The nanobody covered a largely helical surface toward the N-terminal end of a tetratricopeptide repeat protein from a Planctomycetota bacterium.

Target sequence: MPTIDEIQDLLRKEPGDVFLNYSLAMVQKKEGLDDEALASFDRCIELEPDYIAAWFHKGMFLAALGETEKAKAVLEAGIERARGCGDEHALGEMSEFLATLHA

Starting nanobody: QVQLVESGGGSVQAGGSLRLSCAASGSTSSIFAMGWFRQAPGKEREGVAALYVKYGLTYYANSVKGRFTVSLDNAKNTVYLQMNSLKPEDTALYYCAAGSRPRYLGLDPSDFDYWGQGTQVTVSA

The target's Phe19 lay amid nonpolar and aromatic side chains, bordered by acidic Glu14 and Asp17. All three binder CDRs reached this patch, with CDR2 Lys54 forming salt bridges to both acids. Every structure and binding outcome here comes from computation rather than measurement. Numbering is sequential along each chain, not by an antibody scheme, and all edits were in the binder.

## Variant 1: positions 32 and 104

This variant had tyrosine in place of Phe32, which packed on target Phe19 from CDR1, and phenylalanine in place of Tyr104, which lay against target Tyr22, Tyr51 and Ala53 from CDR3. Predicted affinity was far lower, and no reliable pose emerged. One hydroxyl was added and another removed, so neither can be blamed alone.

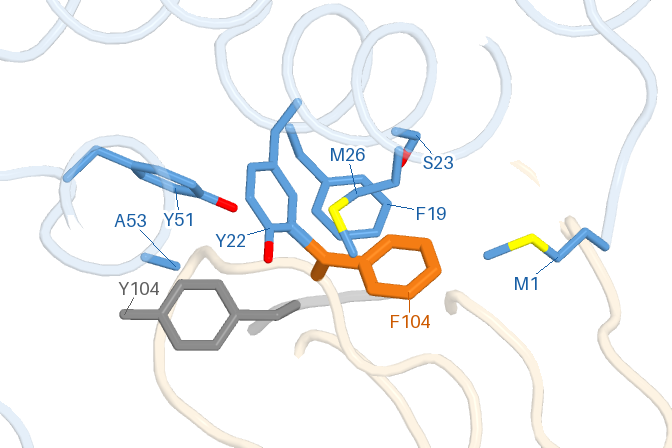
Phenylalanine in place of Tyr104 near target Tyr22, Tyr51 and Ala53, with the old side chain gray, the new one orange and target residues blue. Throughout, dashed lines are the polar contacts of just the one model drawn; only those that persist from model to model count as bonds in the text.

## Variant 2: position 59

Valine went in place of Tyr59, a CDR2 residue resting on target Met1. The modelled interface was essentially unchanged, and the starting design was retained. Valine still packed on Met1, suggesting that a small nonpolar group can serve here.

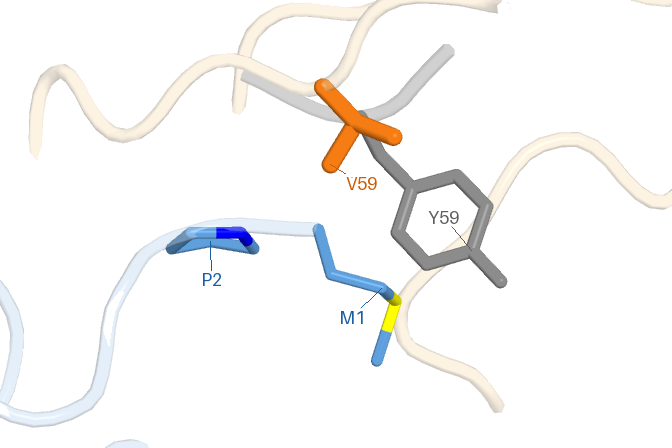
Valine in place of Tyr59, beside target Met1 and Pro2.

## Variant 3: position 55

Threonine was tried in place of Tyr55, whose CDR2 side chain hydrogen-bonded to target Asp17 and packed on Asp17, Phe19 and Leu20. The calculation strongly disfavored it and could not place the binder with confidence. Threonine is probably too short to span those residues.

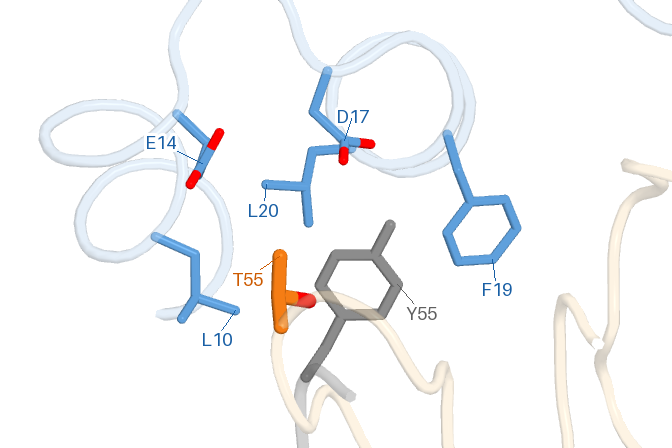
Threonine in place of Tyr55, with target Asp17, Phe19 and Leu20.

## Variant 4: position 58

The edit was proline in place of Thr58, which only grazed target Met1 and Pro2 from CDR2. The modelled interface deteriorated. The binder shifted, its Lys54 lost the salt bridge to target Glu14, and its Tyr104 left target Tyr51 and Ala53 for Met1 and Met26. Proline's constrained backbone may have disturbed the loop.

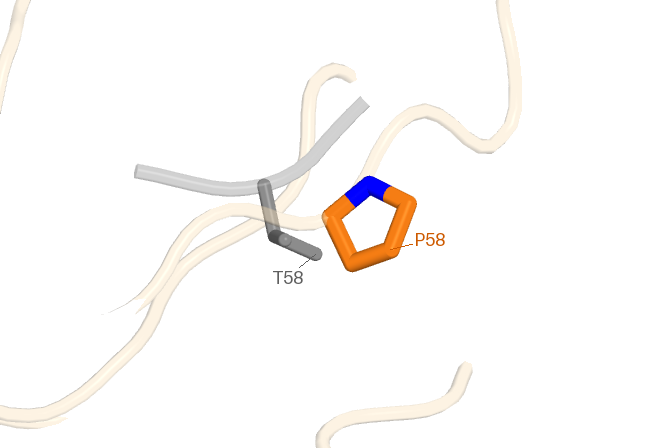
Proline in place of Thr58, with no target residue near enough to draw.

## Variant 5: positions 103 and 105

CDR3 received tryptophan in place of Arg103, which brushed target Phe19 and Tyr51, and histidine in place of Leu105, which packed on target Pro2 and Ser23. Predicted affinity was lower. In a shifted pose, Trp103 made a backbone hydrogen bond to target Tyr22, but His105 scarcely reached target Met26 and His57. Lost nonpolar packing at 105 may have contributed.

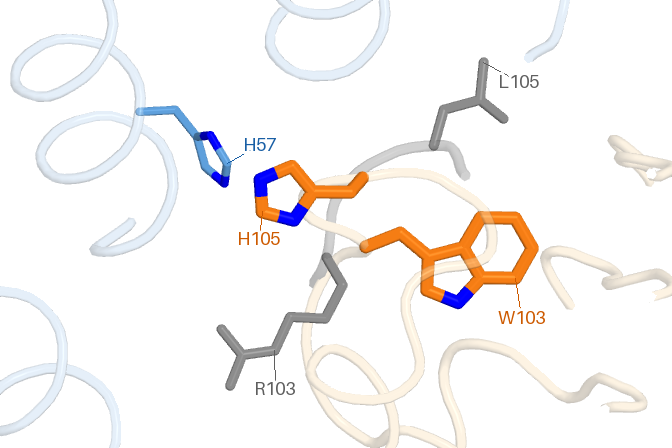
Tryptophan in place of Arg103 and histidine in place of Leu105, with target His57 and the old binder overlaid on the new pose.

## Variant 6: positions 32 and 52

This variant carried glycine in place of both Phe32 and CDR2's Tyr52, two rings that packed on target Phe19. It was heavily disfavored by the calculation, with no dependable pose. Removing both rings presumably uncovered Phe19, and glycine may also have loosened the loops.

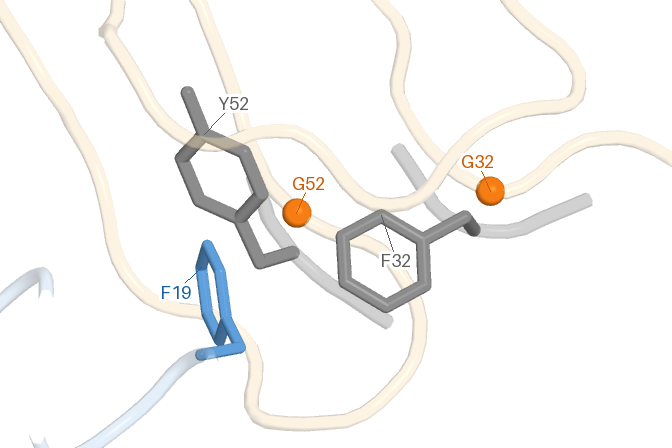
Glycine in place of Phe32 and Tyr52, around target Phe19.

## Variant 7: positions 104 and 105

Isoleucine went in place of Tyr104, which contacted target Tyr22, Tyr51 and Ala53, and phenylalanine in place of Leu105, which contacted target Pro2 and Ser23. The modelled interface improved, making this the best design so far. Ile104 hardly touched the target, whereas Phe105 spread across its Met1, Pro2, Phe19, Ser23 and Met26. Binder Pro102 and Arg103 also engaged target Tyr51. The larger ring plausibly filled this mostly nonpolar patch better, though neither edit was isolated.

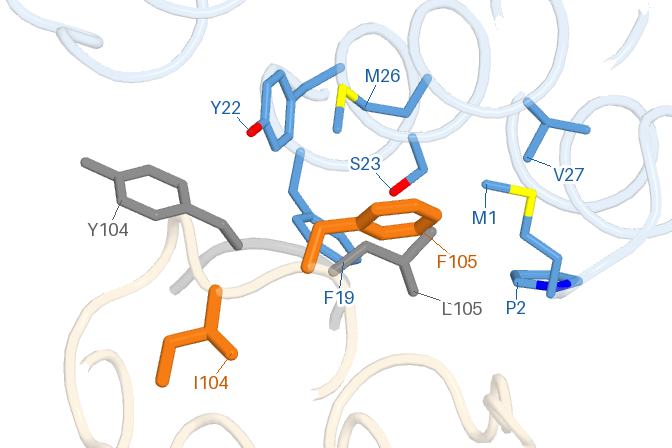
Isoleucine in place of Tyr104 and phenylalanine in place of Leu105, with target Pro2, Phe19, Tyr22, Ser23 and Met26.

## Variant 8: position 59

Arginine was put in place of Tyr59, which now packed on target Met1 and Pro2. Predicted affinity dropped. Arg59 kept only a glancing contact with Met1, and binder Phe105 lost target Pro2. Since valine had been tolerated, this spot seems to prefer nonpolar surface to a flexible, charged chain.

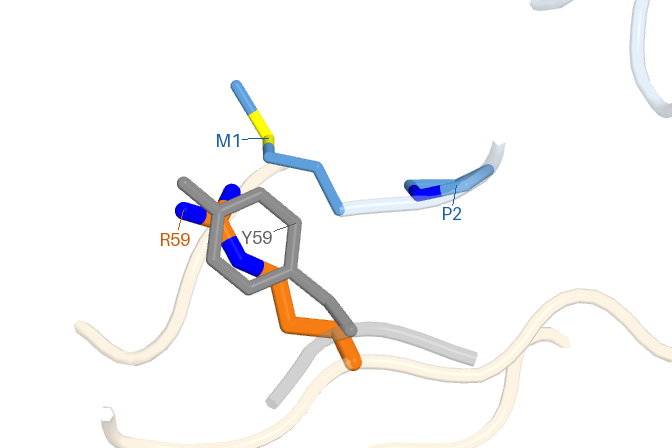
Arginine in place of Tyr59, beside target Met1 and Pro2.

## Variant 9: positions 55 and 59

The edits were leucine in place of Tyr55, which contacted target Asp17, Phe19 and Leu20, and serine in place of Tyr59, over target Met1 and Pro2. The modelled interface deteriorated sharply, leaving no trustworthy pose. Leucine has less reach and serine little nonpolar surface, so either could be responsible.

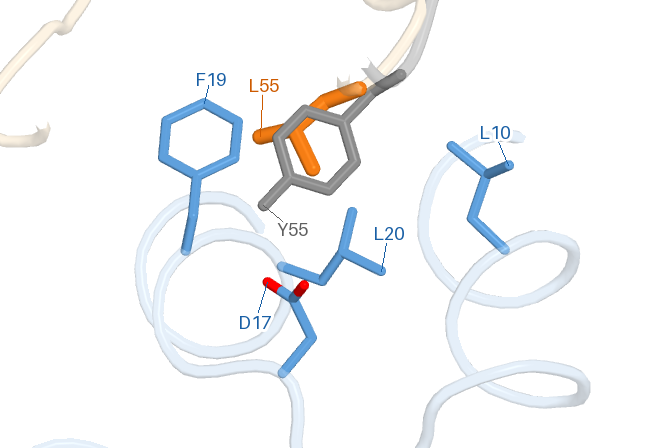
Leucine in place of Tyr55 near target Asp17, Phe19 and Leu20, with the variant overlaid on the earlier pose.

## Variant 10: position 55

Glutamate went in place of Tyr55, the hydrogen-bond partner of target Asp17. The calculation favored it, and it became the best design so far. Glu55 preserved the packing on target Asp17, Phe19 and Leu20, but put like charges close together, so its own contacts do not explain the gain. The benefit may have arisen elsewhere: binder Leu57 reached target Leu20, and binder Tyr60 and Lys65 hydrogen-bonded to the backbone of target Met1.

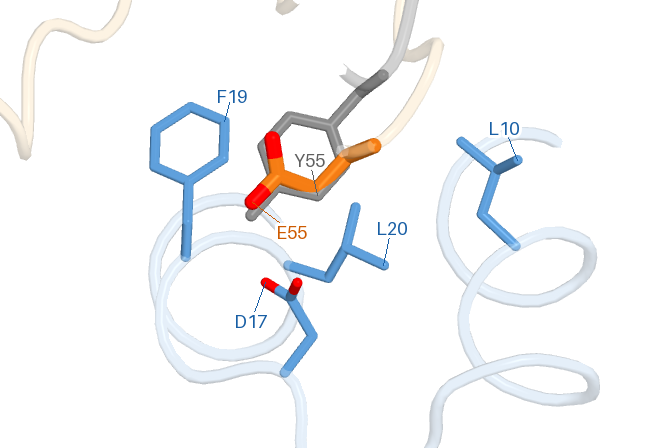
Glutamate in place of Tyr55, with target Asp17, Phe19 and Leu20.

## Variant 11: positions 52 and 104

This variant combined valine in place of Tyr52, which packed on target Phe19, with tryptophan in place of Ile104, which skimmed it. Predicted affinity was much lower. Val52 still met Phe19, while Trp104 only brushed target Phe19 and Tyr22. The recently gained contacts with target Leu20 and the Met1 backbone disappeared, perhaps because one or both edits unseated CDR2.

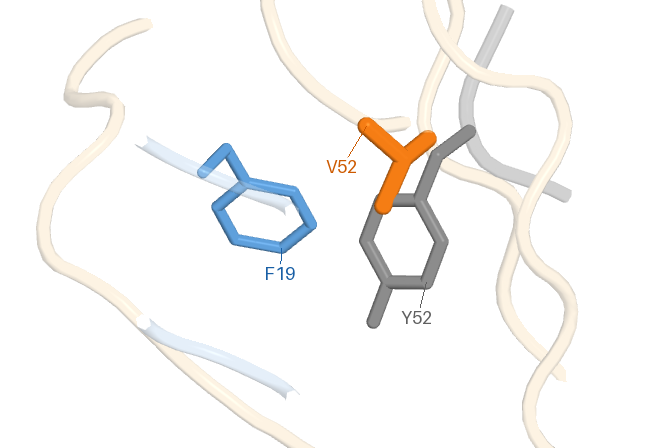
Valine in place of Tyr52, next to target Phe19.

## Variant 12: position 32

Proline was tried in place of Phe32, which lay against target Phe19. The edit was strongly disfavored by the calculation, and no convincing pose was found. Losing the ring, constraining the CDR1 backbone, or both could account for this.

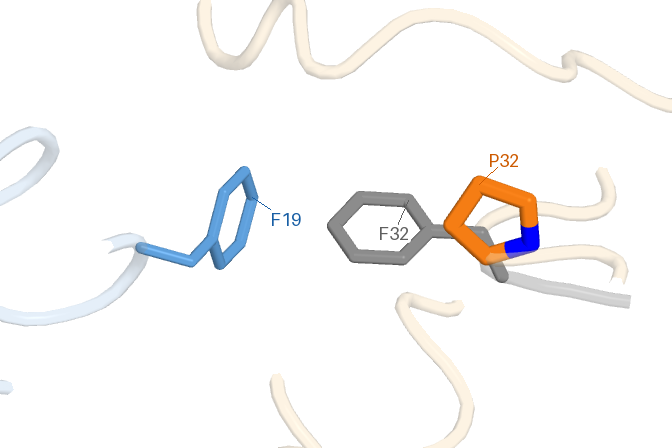
Proline in place of Phe32, next to target Phe19.

## Variant 13: positions 52 and 56

CDR2 had glycine in place of Tyr52, which packed on target Phe19, and tyrosine in place of Gly56, which lay just within reach of target Leu10. The modelled interface deteriorated greatly, and the binder's placement became uncertain. A ring at 56 apparently could not compensate for the one removed, and may itself have strained the loop.

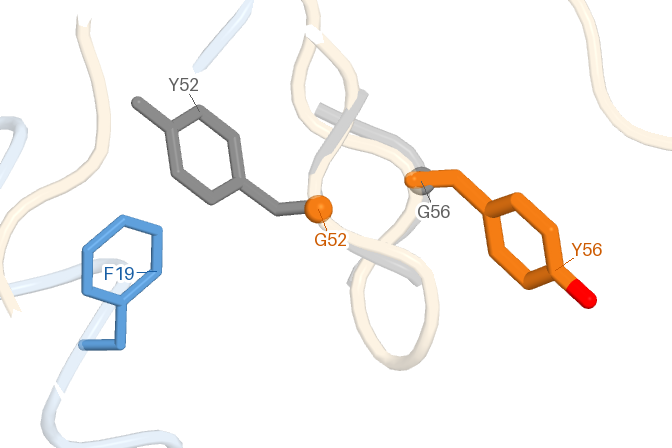
Glycine in place of Tyr52 and tyrosine in place of Gly56 near target Phe19, with the variant overlaid on the earlier pose.

## Variant 14: position 104

Histidine went in place of Ile104, which made only marginal contact with target Phe19. Predicted affinity was higher, and this became the best design so far. His104 packed on target Phe56 and His57, hydrogen-bonded to His57 and Glu93, and made a backbone hydrogen bond to Tyr22. A compact ring that can donate and accept hydrogen bonds probably suits this mixed aromatic and polar site.

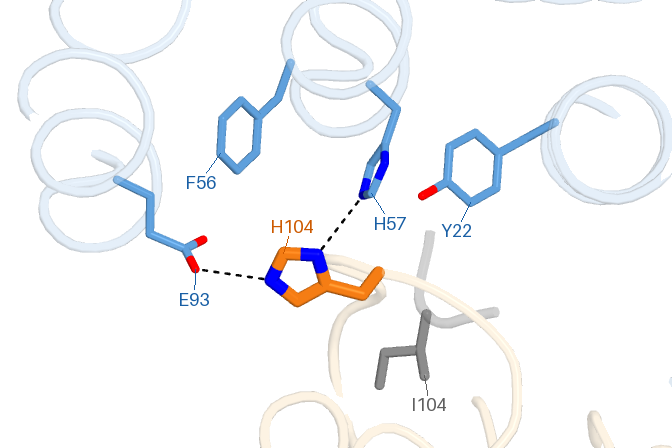
Histidine in place of Ile104, with target Tyr22, Phe56, His57 and Glu93 and the old binder overlaid on the new pose.

## Variant 15: positions 55 and 102

The edits were tyrosine in place of Glu55, which sat against target Asp17, Phe19 and Leu20, and isoleucine in place of Pro102, which packed on target Tyr51 from CDR3. The modelled interface improved, and both were carried forward. Tyr55 restored the hydrogen bond to Asp17, while Ile102 packed on target Phe19 and Tyr22. Relieved repulsion and new nonpolar contact are both plausible causes, and this variant cannot separate them.

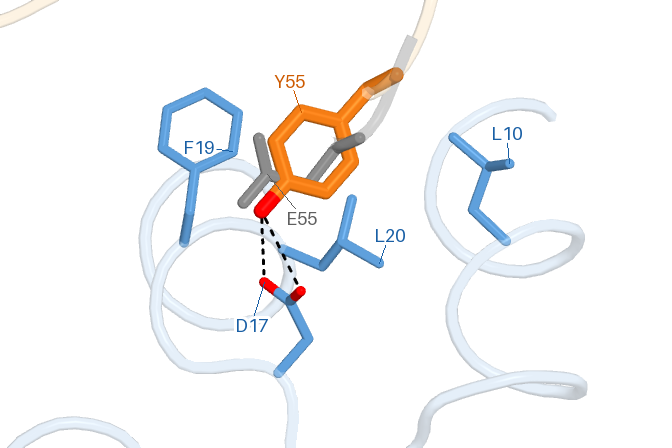
Tyrosine in place of Glu55, with target Asp17, Phe19 and Leu20.

## Variant 16: positions 55 and 102

Histidine went in place of Tyr55, which contacted target Asp17, Phe19 and Leu20, and tyrosine in place of Ile102, which contacted target Phe19 and Tyr22. Predicted affinity fell steeply. His55 kept the Asp17 hydrogen bond but packed only on Leu20, and Tyr102 exchanged Tyr22 for target Tyr51. Thinner packing at 55 or excess bulk at 102 might be responsible.

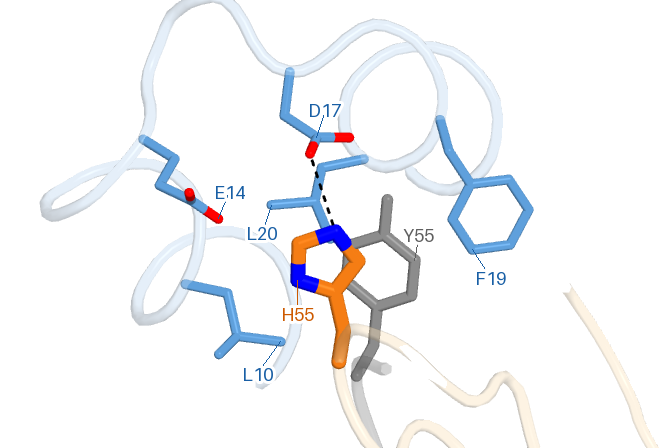
Histidine in place of Tyr55, with target Asp17, Phe19 and Leu20.

## Variant 17: positions 55 and 57

CDR2 received methionine in place of Tyr55, over target Asp17, Phe19 and Leu20, and threonine in place of Leu57, over target Pro2, Ile7 and Leu10. The calculation strongly disfavored the pair and gave no reliable pose. Methionine lacks tyrosine's hydroxyl and threonine is shorter and more polar than leucine, so either may have mattered.

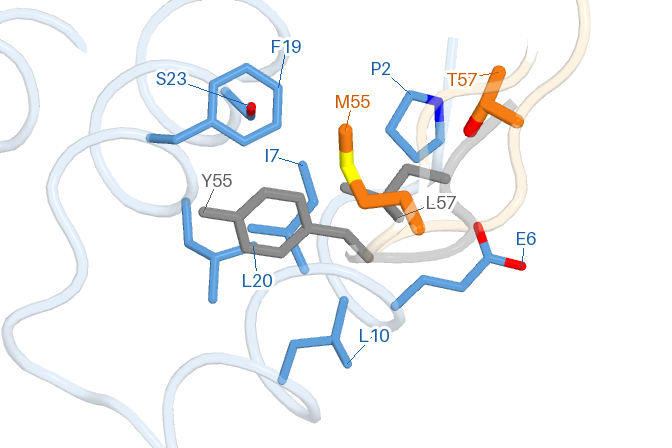
Methionine in place of Tyr55 and threonine in place of Leu57, with target Pro2, Ile7, Leu10, Phe19 and Leu20.

## The resulting design

Variant 15 was the best overall, with a confidently modelled interface and far higher predicted affinity than the start. Its net changes were Ile102, His104 and Phe105, all in CDR3.

Final sequence: QVQLVESGGGSVQAGGSLRLSCAASGSTSSIFAMGWFRQAPGKEREGVAALYVKYGLTYYANSVKGRFTVSLDNAKNTVYLQMNSLKPEDTALYYCAAGSRIRHFGLDPSDFDYWGQGTQVTVSA

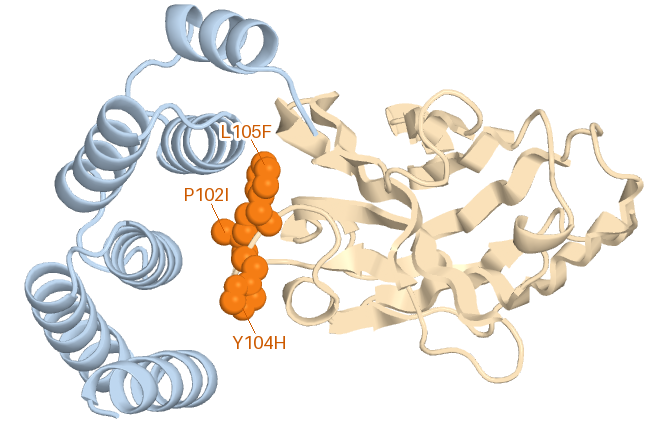
The whole final complex, with the target pale blue, the binder pale orange and side chains differing from the start as orange spheres.

## What this target wants

The predictions favor enclosing target Phe19 with binder Phe32, Tyr52, Tyr55, Ile102 and Phe105. Position 55 appears to need enough reach to pack on target Asp17, Phe19 and Leu20 together, as tyrosine and glutamate both did. Beside it, binder Lys54 complements target Glu14 and Asp17, while Leu57 and tyrosine or valine at 59 cover the target's nonpolar N-terminal surface.

In CDR3, the calculations favor histidine at 104, facing target Phe56, His57 and Glu93, and a design with a large nonpolar ring at 105. Binder Arg103 adds a salt bridge to target Asp87.

They disfavor proline at binder positions 32 or 58, threonine at 55 and arginine at 59. Every variant that altered binder Phe32 or Tyr52 had much lower predicted affinity, so both rings are best kept, although most of those edits came in pairs.